Target, a DUF4177 domain-containing protein from Roseobacteraceae: MKQFENEVMTFKNGSARDGVKMRDTLSELGLAGWEVVSVVPCDLGSRELMVFLKRELDEAAASQEDAA

Starting binder, a nanobody (VHH): QVQLQESGGGLVQAGGSLRLSCAASGNTRSIFILGWYRQAPGKERELVASISLRRKANYADSVKGRFTISRDNAKNTVYLQMNSLKPEDTAVYYCAAANLLRGTPYDLRESDYKYWGQGTQVTVSS

Computed backbone of the complex, before any changes:
Amino acid sequence: MKQFENEVMTFKNGSARDGVKMRDTLSELGLAGWEVVSVVPCDLGSRELMVFLKRELDEAAASQEDAA
Amino acid sequence: QVQLQESGGGLVQAGGSLRLSCAASGNTRSIFILGWYRQAPGKERELVASISLRRKANYADSVKGRFTISRDNAKNTVYLQMNSLKPEDTAVYYCAAANLLRGTPYDLRESDYKYWGQGTQVTVSS
Repeated sequence: MKQFENEVMTFKNGSARDGVKMRDTLSELGLAGWEVVSVVPCDLGSRELMVFLKRELDEAAASQEDAA
Repeated sequence: QVQLQESGGGLVQAGGSLRLSCAASGNTRSIFILGWYRQAPGKERELVASISLRRKANYADSVKGRFTISRDNAKNTVYLQMNSLKPEDTAVYYCAAANLLRGTPYDLRESDYKYWGQGTQVTVSS
């Protein structure tokens, strides 16, 4: 049975520089297995974006992550 | 929980070289930035170098051109090759790890590094 981790992050959305930073951050997260699920604006001006991410839970990694 | 273990420190003559290693174990899927800090006696701890999963490296000005950071993502290990060592490089060197989900890879402060090793002594004699 596939299991998933979920995360929510916010990103600034006010300039081209913000877009470069967002791309670079999402690229790092992608190497760690995080996939973007959806993006929603946090406000009417879309000055911040809320990004929903998921990552498939690996059974071997789940064993290592279960410290609680 | 992530454990970090440094190795490779020691005594070396000025102009010499050392290679530090830091092996990460535990929940390493939560670790995105690996770095080296150092603290000399009577001084504040300072960033030496950091490296991302995409191998984007950042260096303190004082070590640029002499030190090289690298990482082996398959082994969860970060390395610091230190060349042309000076007595000013004498310090305890700490391996540190940070979680990108709470910040950007380019704007990390010392407080953003959640996991720390015990440190390894590097002594450069003149």

The site centers on a target helix carrying Asp24, Thr25, Ser27, Glu28, Leu29, Leu31 and Ala32, beside strands bearing Glu7, Met9 and Arg55. The binder reaches it with its three loops, CDR1, CDR2 and CDR3. Residues are numbered sequentially along each chain, without an antibody numbering scheme. All structures and outcomes here come from computation, not from experiment.

## Mutant 1

Are Leu53→Phe, Arg54→Leu and Leu101→Asn likely to make the binder stickier? In CDR2, Leu53 rests on target Leu31, and Arg54 forms a salt bridge with target Asp24. In CDR3, Leu101 nestles against the target's Glu7, Met9, Leu29 and Trp34.

No, it is likely less sticky, and no reliable pose emerges. Losing the salt bridge or putting a polar amide into a greasy patch could each be responsible.

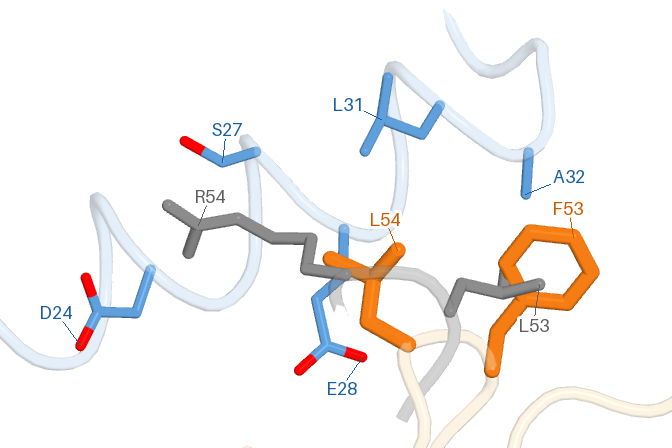
Arg54→Leu and Leu53→Phe near target Asp24, Glu28 and Leu31, with old side chains gray, new ones orange and target residues blue. In every panel, a dashed line is a polar contact in that particular model; a bond that most other predictions lack is treated as absent in the text.

## Mutant 2

What do Ser52→Trp, Arg54→Lys and Pro105→Gln do to predicted binding? Ser52 hydrogen-bonds to target Glu28, Arg54 pairs with target Asp24, and Pro105 lies on target Thr25.

They impair it, and the model cannot place the binder with confidence. Lysine keeps the charge, so the bulky tryptophan is a more natural suspect, though nothing here isolates it.

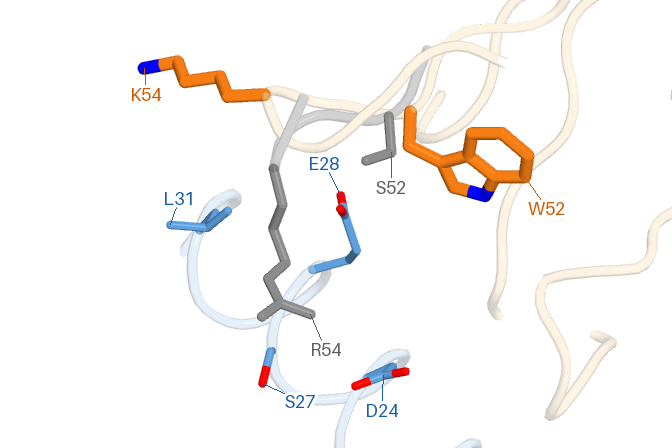
Arg54→Lys and Ser52→Trp beside target Asp24, Ser27 and Glu28.

## Mutant 3

Is the interaction likely to be reinforced by Asn27→Tyr, Arg29→Ile and Arg54→Asn? In CDR1, Asn27 touches target Glu65, while Arg29 lies along target Arg55 and hydrogen-bonds to the backbone of target Glu56. Arg54 bridges to target Asp24.

No, it is likely undermined, and the binding geometry becomes uncertain. Removing both arginines may strip too many polar links from an acidic surface.

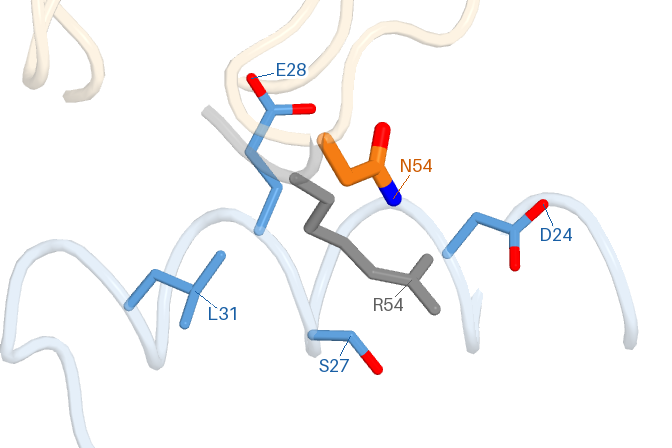
Arg54→Asn with target Asp24, Ser27, Glu28 and Leu31.

## Mutant 4

Is a mutant with Leu53→His, Arg102→Gly and Thr104→Glu predicted to bind more weakly or more strongly? Leu53 covers target Leu31, Arg102 has no lasting contact, and Thr104 grazes target Thr25.

More weakly, most likely, with no trustworthy pose. Histidine may suit Leu31 less well than leucine does, and the CDR3 mutations shift the charge toward negative near an acidic helix.

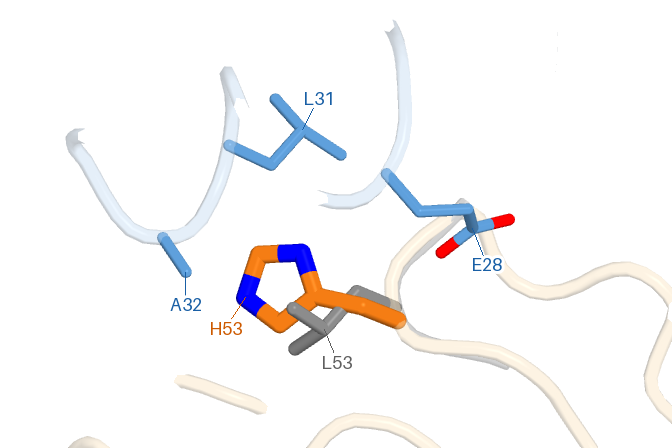
Leu53→His, overlaid on the earlier design's pose, near target Glu28, Leu31 and Ala32.

## Mutant 5

Do Arg29→Tyr, Ser52→Ala and Arg102→Lys reduce predicted affinity? Arg29 reaches the target's Arg55, Glu56 and Ala61, Ser52 bonds to target Glu28, and Arg102 holds nothing steadily.

Yes, they reduce it, and the complex is too uncertain to read. Alanine lacks the hydroxyl that Glu28 accepts a bond from, which may matter, as may the loss of Arg29. The starting binder remains the current lead.

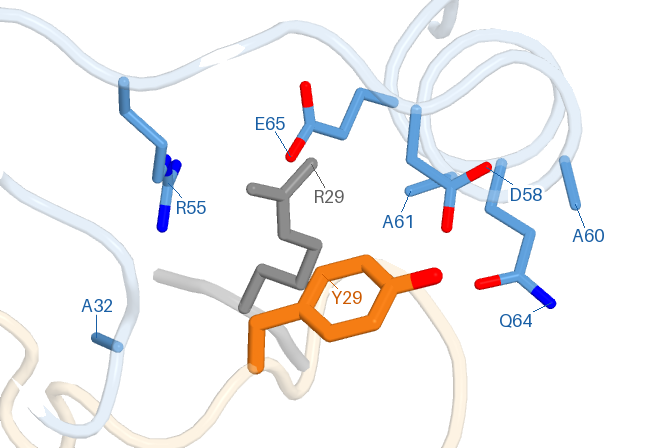
Arg29→Tyr, overlaid on the earlier design's pose, near target Arg55, Asp58 and Ala61.

## Mutant 6

Is Phe32→Ile likely to make the binder stickier? This CDR1 phenylalanine leans on target Ala32.

Yes, likely stickier, and this mutant becomes the current lead. Ile32 fits against the target's Glu28, Leu29 and Ala32. Elsewhere, binder Thr104 meets target Lys21, and binder Asp107 forms a salt bridge with that lysine. The smaller, branched side chain probably lets the binder settle closer along the helix.

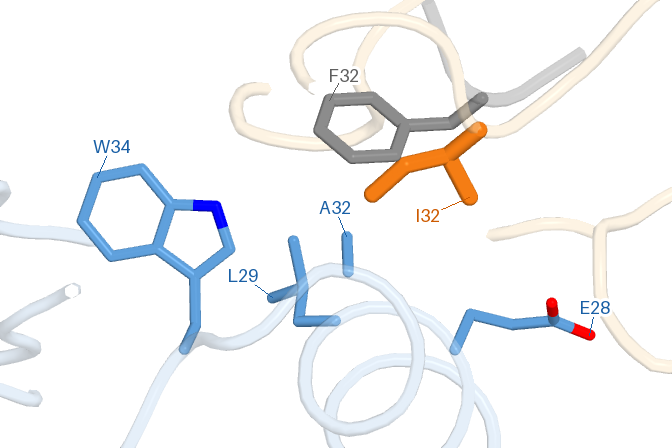
Phe32→Ile among target Glu28, Leu29, Ala32 and Trp34.

## Mutant 7

What do Ser30→Asp, Arg54→Asn and Gly103→Val do to predicted binding? Ser30 brushes target Arg55, Arg54 pairs with target Asp24, and Gly103 skims target Met9 and Thr25.

They enhance it, and all three are carried forward. Asp30 forms a salt bridge with Arg55, a plausible source of the gain. Asn54 gives up Asp24 but keeps a backbone hydrogen bond to target Glu28, while Val103 stays peripheral. Arg54→Asn also appeared in mutant 3, so its effect is hard to separate from its companions.

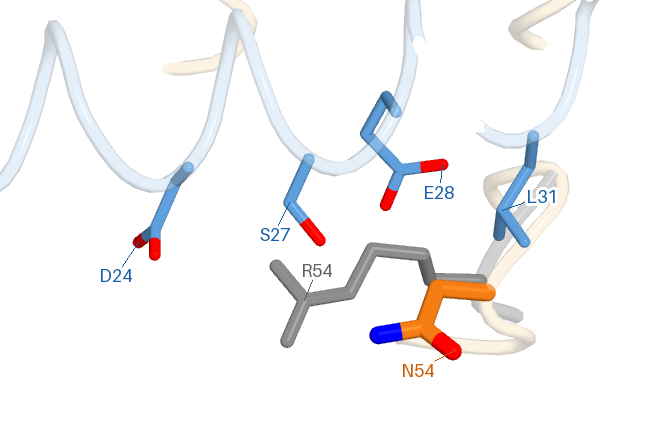
Arg54→Asn alongside target Asp24, Ser27, Glu28 and Leu31.

## Mutant 8

Is the interaction likely to be reinforced by Arg29→Leu, Leu100→Gly and Val103→Met? Arg29 engages the target's Arg55, Glu56 and Asp58, Leu100 presses on target Glu28, and Val103 sits lightly by target Met9 and Thr25.

No, it is likely undermined severely, and no dependable pose remains. Leucine cannot supply arginine's side-chain hydrogen bonds, and glycine may both leave a gap and loosen CDR3.

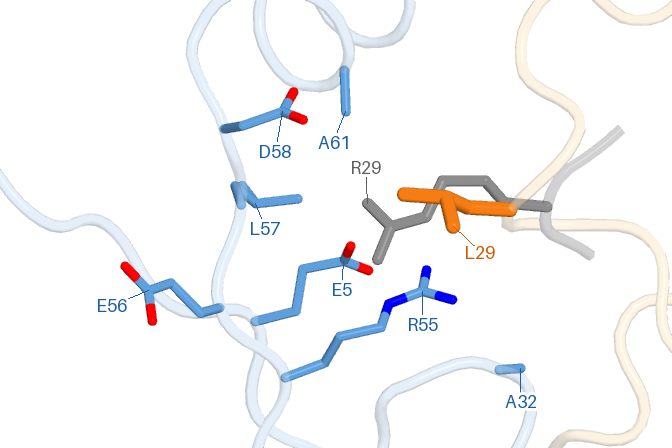
Arg29→Leu near target Arg55, Glu56 and Asp58.

## Mutant 9

Is a mutant with Lys56→Ile, Leu100→Pro and Pro105→Ile expected to bind more weakly or more strongly? In the current lead, Lys56 has a salt bridge with target Asp24, Leu100 touches target Glu28, and Pro105 touches target Thr25.

More strongly, most likely, so it takes over as the current lead. Ile105 spreads across the target's Asp24, Thr25 and Glu28, and its backbone hydrogen-bonds to Thr25, perhaps through the amide hydrogen that proline lacks. Pro100 meets target Leu29, Ile56 rests on Asp24, and binder Asn54 gains hydrogen bonds to target Ser27 and Glu28. Together these seem to outweigh the lost salt bridge.

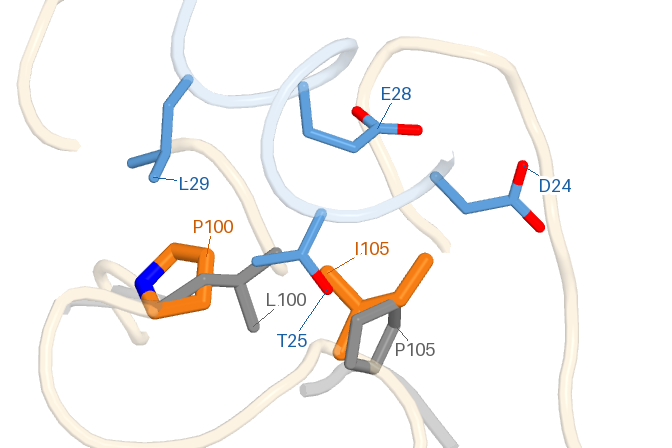
Leu100→Pro and Pro105→Ile against target Asp24, Thr25, Glu28 and Leu29.

## Mutant 10

Does Ser52→Lys reduce predicted affinity? The serine sits against target Glu28 and hydrogen-bonds to it.

Yes, it reduces it sharply. Lys52 still touches Glu28 but forms neither a hydrogen bond nor a salt bridge, and binder Asn54, Ile56 and Pro100 each lose contact with part of the helix. Despite the favorable charge, lysine is probably too long for this spot.

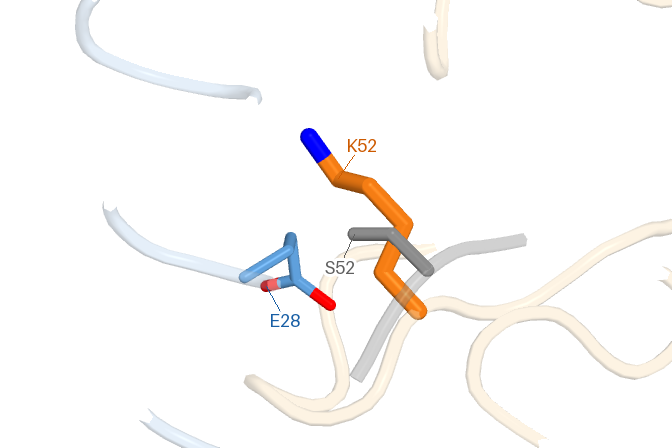
Ser52→Lys beside target Glu28.

## Mutant 11

Are Ile31→Ala, Ser52→Thr and Arg109→Glu likely to make the binder stickier? Only Ser52 has a steady partner, target Glu28.

Yes, likely stickier, and all three join the current lead. Thr52 keeps the hydrogen bond, Ala31 and Glu109 stay clear of the target, and binder Ile56 slips off target Asp24. Threonine may hold its hydroxyl more firmly in place, but the contacts do not explain the gain.

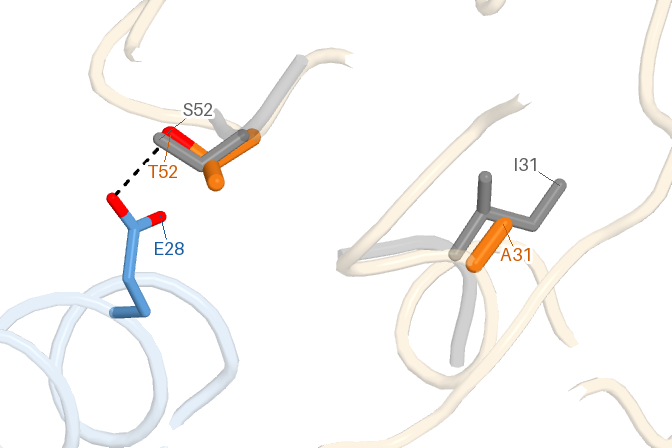
Ser52→Thr and Ile31→Ala, with target Glu28.

## Mutant 12

What does Asn54→Lys do to predicted binding? Asn54 hydrogen-bonds to target Ser27 and Glu28, and also holds Glu28 through its backbone.

It leaves predicted binding about unchanged, and asparagine stays. Lys54 keeps the Ser27 bond and the backbone bond, trading the side-chain bond to Glu28 for contact with target Leu31. This position seems to have the room for a long side chain that position 52 lacks.

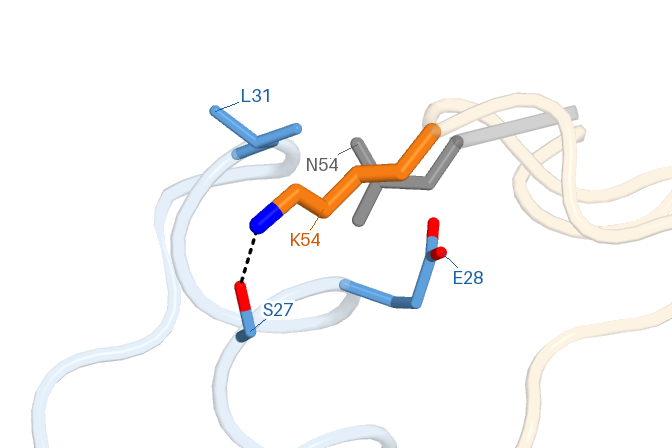
Asn54→Lys near target Ser27, Glu28 and Leu31.

## Mutant 13

Is the interaction likely to be reinforced by Asp107→His? This CDR3 aspartate forms a salt bridge with target Lys21.

No, it is likely undermined. His107 still lies against Lys21, but the salt bridge is gone. As this is the only mutation, the negative charge is probably what counts here.

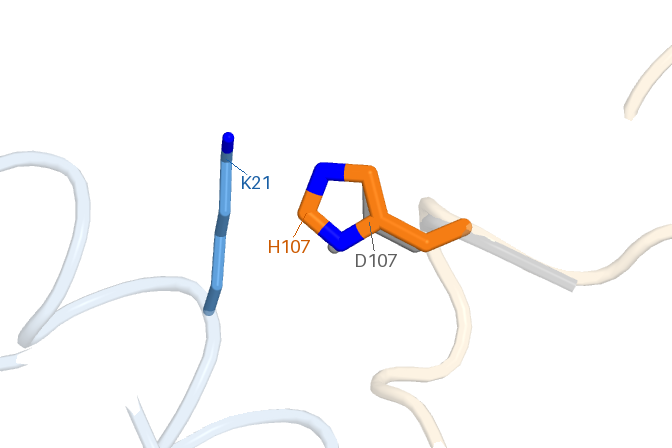
Asp107→His next to target Lys21.

## Mutant 14

Is a mutant with Thr52→Ser, Pro100→Ala and Val103→Gly predicted to bind more weakly or more strongly? Thr52 bonds to target Glu28, Pro100 rests on target Thr25 and Leu29, and Val103 grazes target Met9 and Thr25.

More weakly, most likely. Ser52 keeps the hydrogen bond, but Ala100 and Gly103 only skim the surface. Binder Ile32 loses target Glu28, and binder Ile105 loses target Asp24. Trimming three side chains at once may slacken the fit.

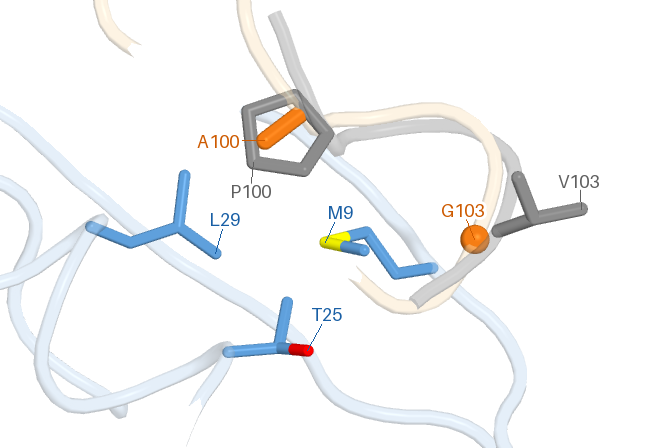
Pro100→Ala and Val103→Gly near target Met9, Thr25 and Leu29.

## Mutant 15

Do Arg29→Ile, Asn54→Ile and Val103→Thr reduce predicted affinity? Arg29 now has a salt bridge with target Glu5 as well as its bond to target Glu56. Asn54 bonds to target Ser27 and Glu28, and Val103 is marginal.

Yes, they reduce it. Ile29 touches only target Ala32, Ile54 merely leans on Glu28, and Thr103 stays marginal. The likely cost is the polar bonding that neither isoleucine replaces.

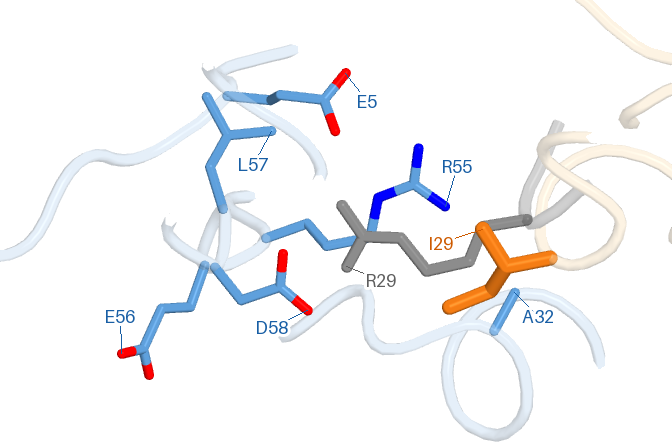
Arg29→Ile with target Glu5, Ala32, Arg55 and Glu56.

## Mutant 16

Are Arg29→Ala, Thr104→Arg and Ile105→Thr likely to make the binder stickier? Arg29 links to target Glu5 and Glu56, Thr104 touches target Phe11 and Lys21, and Ile105 covers the target's Asp24, Thr25 and Glu28.

No, likely far less sticky, and the model finds no convincing placement. Alanine cannot reach Arg29's partners, Arg104 may repel Lys21, and threonine offers the helix less nonpolar surface. Any of these could contribute.

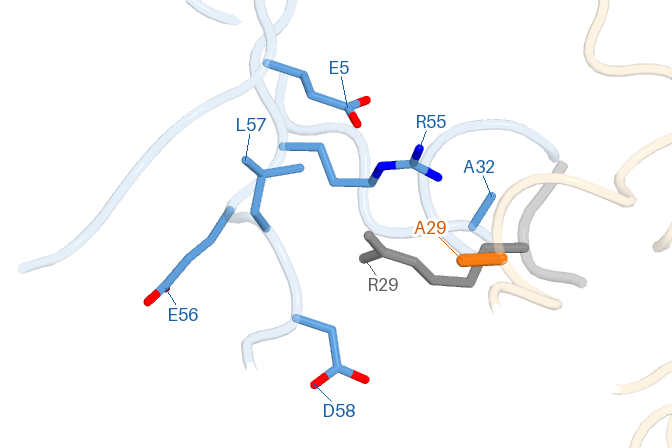
Arg29→Ala near target Glu5, Arg55, Glu56 and Asp58.

## Mutant 17

What does Pro100→Ala alone do to predicted binding? The proline lies against target Thr25 and Leu29.

It leaves computed binding roughly unchanged, and proline is kept. Ala100 only brushes the target's Met9, Thr25 and Leu29, so close packing here seems dispensable. The loss in mutant 14 therefore probably comes from Thr52→Ser, Val103→Gly or the mutations acting together.

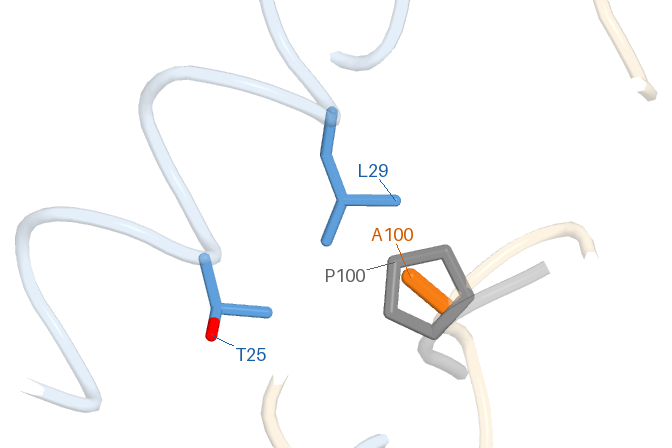
Pro100→Ala beside target Thr25 and Leu29.

## Mutant 18

Is the interaction likely to be reinforced by Thr52→Asn, Asn54→Gln and Ile105→Asn? Thr52 and Asn54 both bond to target Glu28, Asn54 also holds target Ser27, and Ile105 spans the helix around target Thr25.

No, it is likely undermined badly, and the binder shifts on the target. Asn52 and Gln54 still bond to Glu28, but the Ser27 bond disappears and Asn105 has no stable contact. Binder Thr104 leaves target Phe11 and Lys21, and binder Tyr106 loses its hydrogen bond to target Asp24. Losing Ile105 plausibly unseats CDR3, although the CDR2 mutations may share the blame.

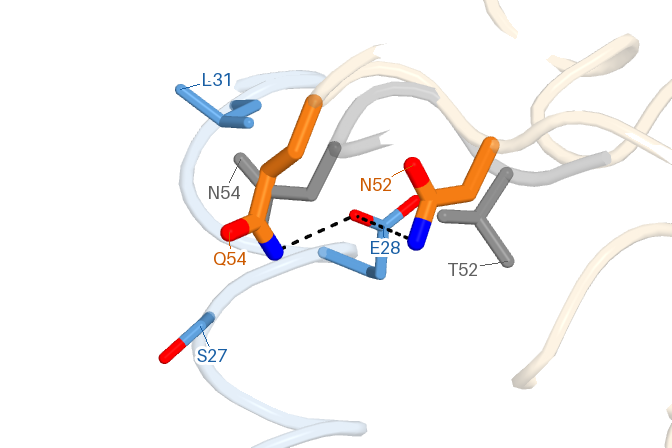
Asn54→Gln and Thr52→Asn near target Ser27, Glu28 and Leu31.

## What the target wants

The best design overall is mutant 11, which is predicted to bind far better than the starting nanobody and has a confidently modelled interface. It carries Ser30→Asp, Ile31→Ala, Phe32→Ile, Ser52→Thr, Arg54→Asn, Lys56→Ile, Leu100→Pro, Gly103→Val, Pro105→Ile and Arg109→Glu.

Its sequence: QVQLQESGGGLVQAGGSLRLSCAASGNTRDAIILGWYRQAPGKERELVASITLNRIANYADSVKGRFTISRDNAKNTVYLQMNSLKPEDTAVYYCAAANPLRVTIYDLEESDYKYWGQGTQVTVSS

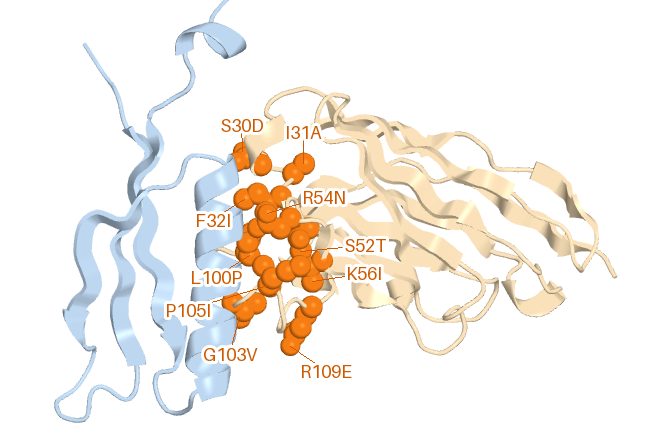
The whole final complex, with the target pale blue, the binder pale orange and side chains that differ from the start as orange spheres.

The predictions favor a binder that surrounds target Glu28 with hydrogen bonds: a small hydroxyl side chain at binder position 52, the backbone of 53 and 54, and a polar side chain at 54, asparagine or lysine, that also reaches target Ser27. They favor aliphatic side chains along the helix, especially binder Ile32 and Ile105. Binder Leu53 on target Leu31, Leu101 on target Leu29 and Trp34, and Tyr106 on target Asp24 persist from the start, though none is tested alone. Position 100 accepts either proline or alanine.

At the edges, they favor matched charges: binder Asp107 with target Lys21, binder Asp30 with target Arg55, and binder Arg29 with target Glu5. Every mutant lacking Arg29 fares worse, although each carries other mutations too.

The clearest things to avoid are a long side chain at binder position 52 and losing the negative charge at 107. With less certainty, the predictions also disfavor replacing Arg29, putting a purely nonpolar residue at 54, or putting a polar one at 105.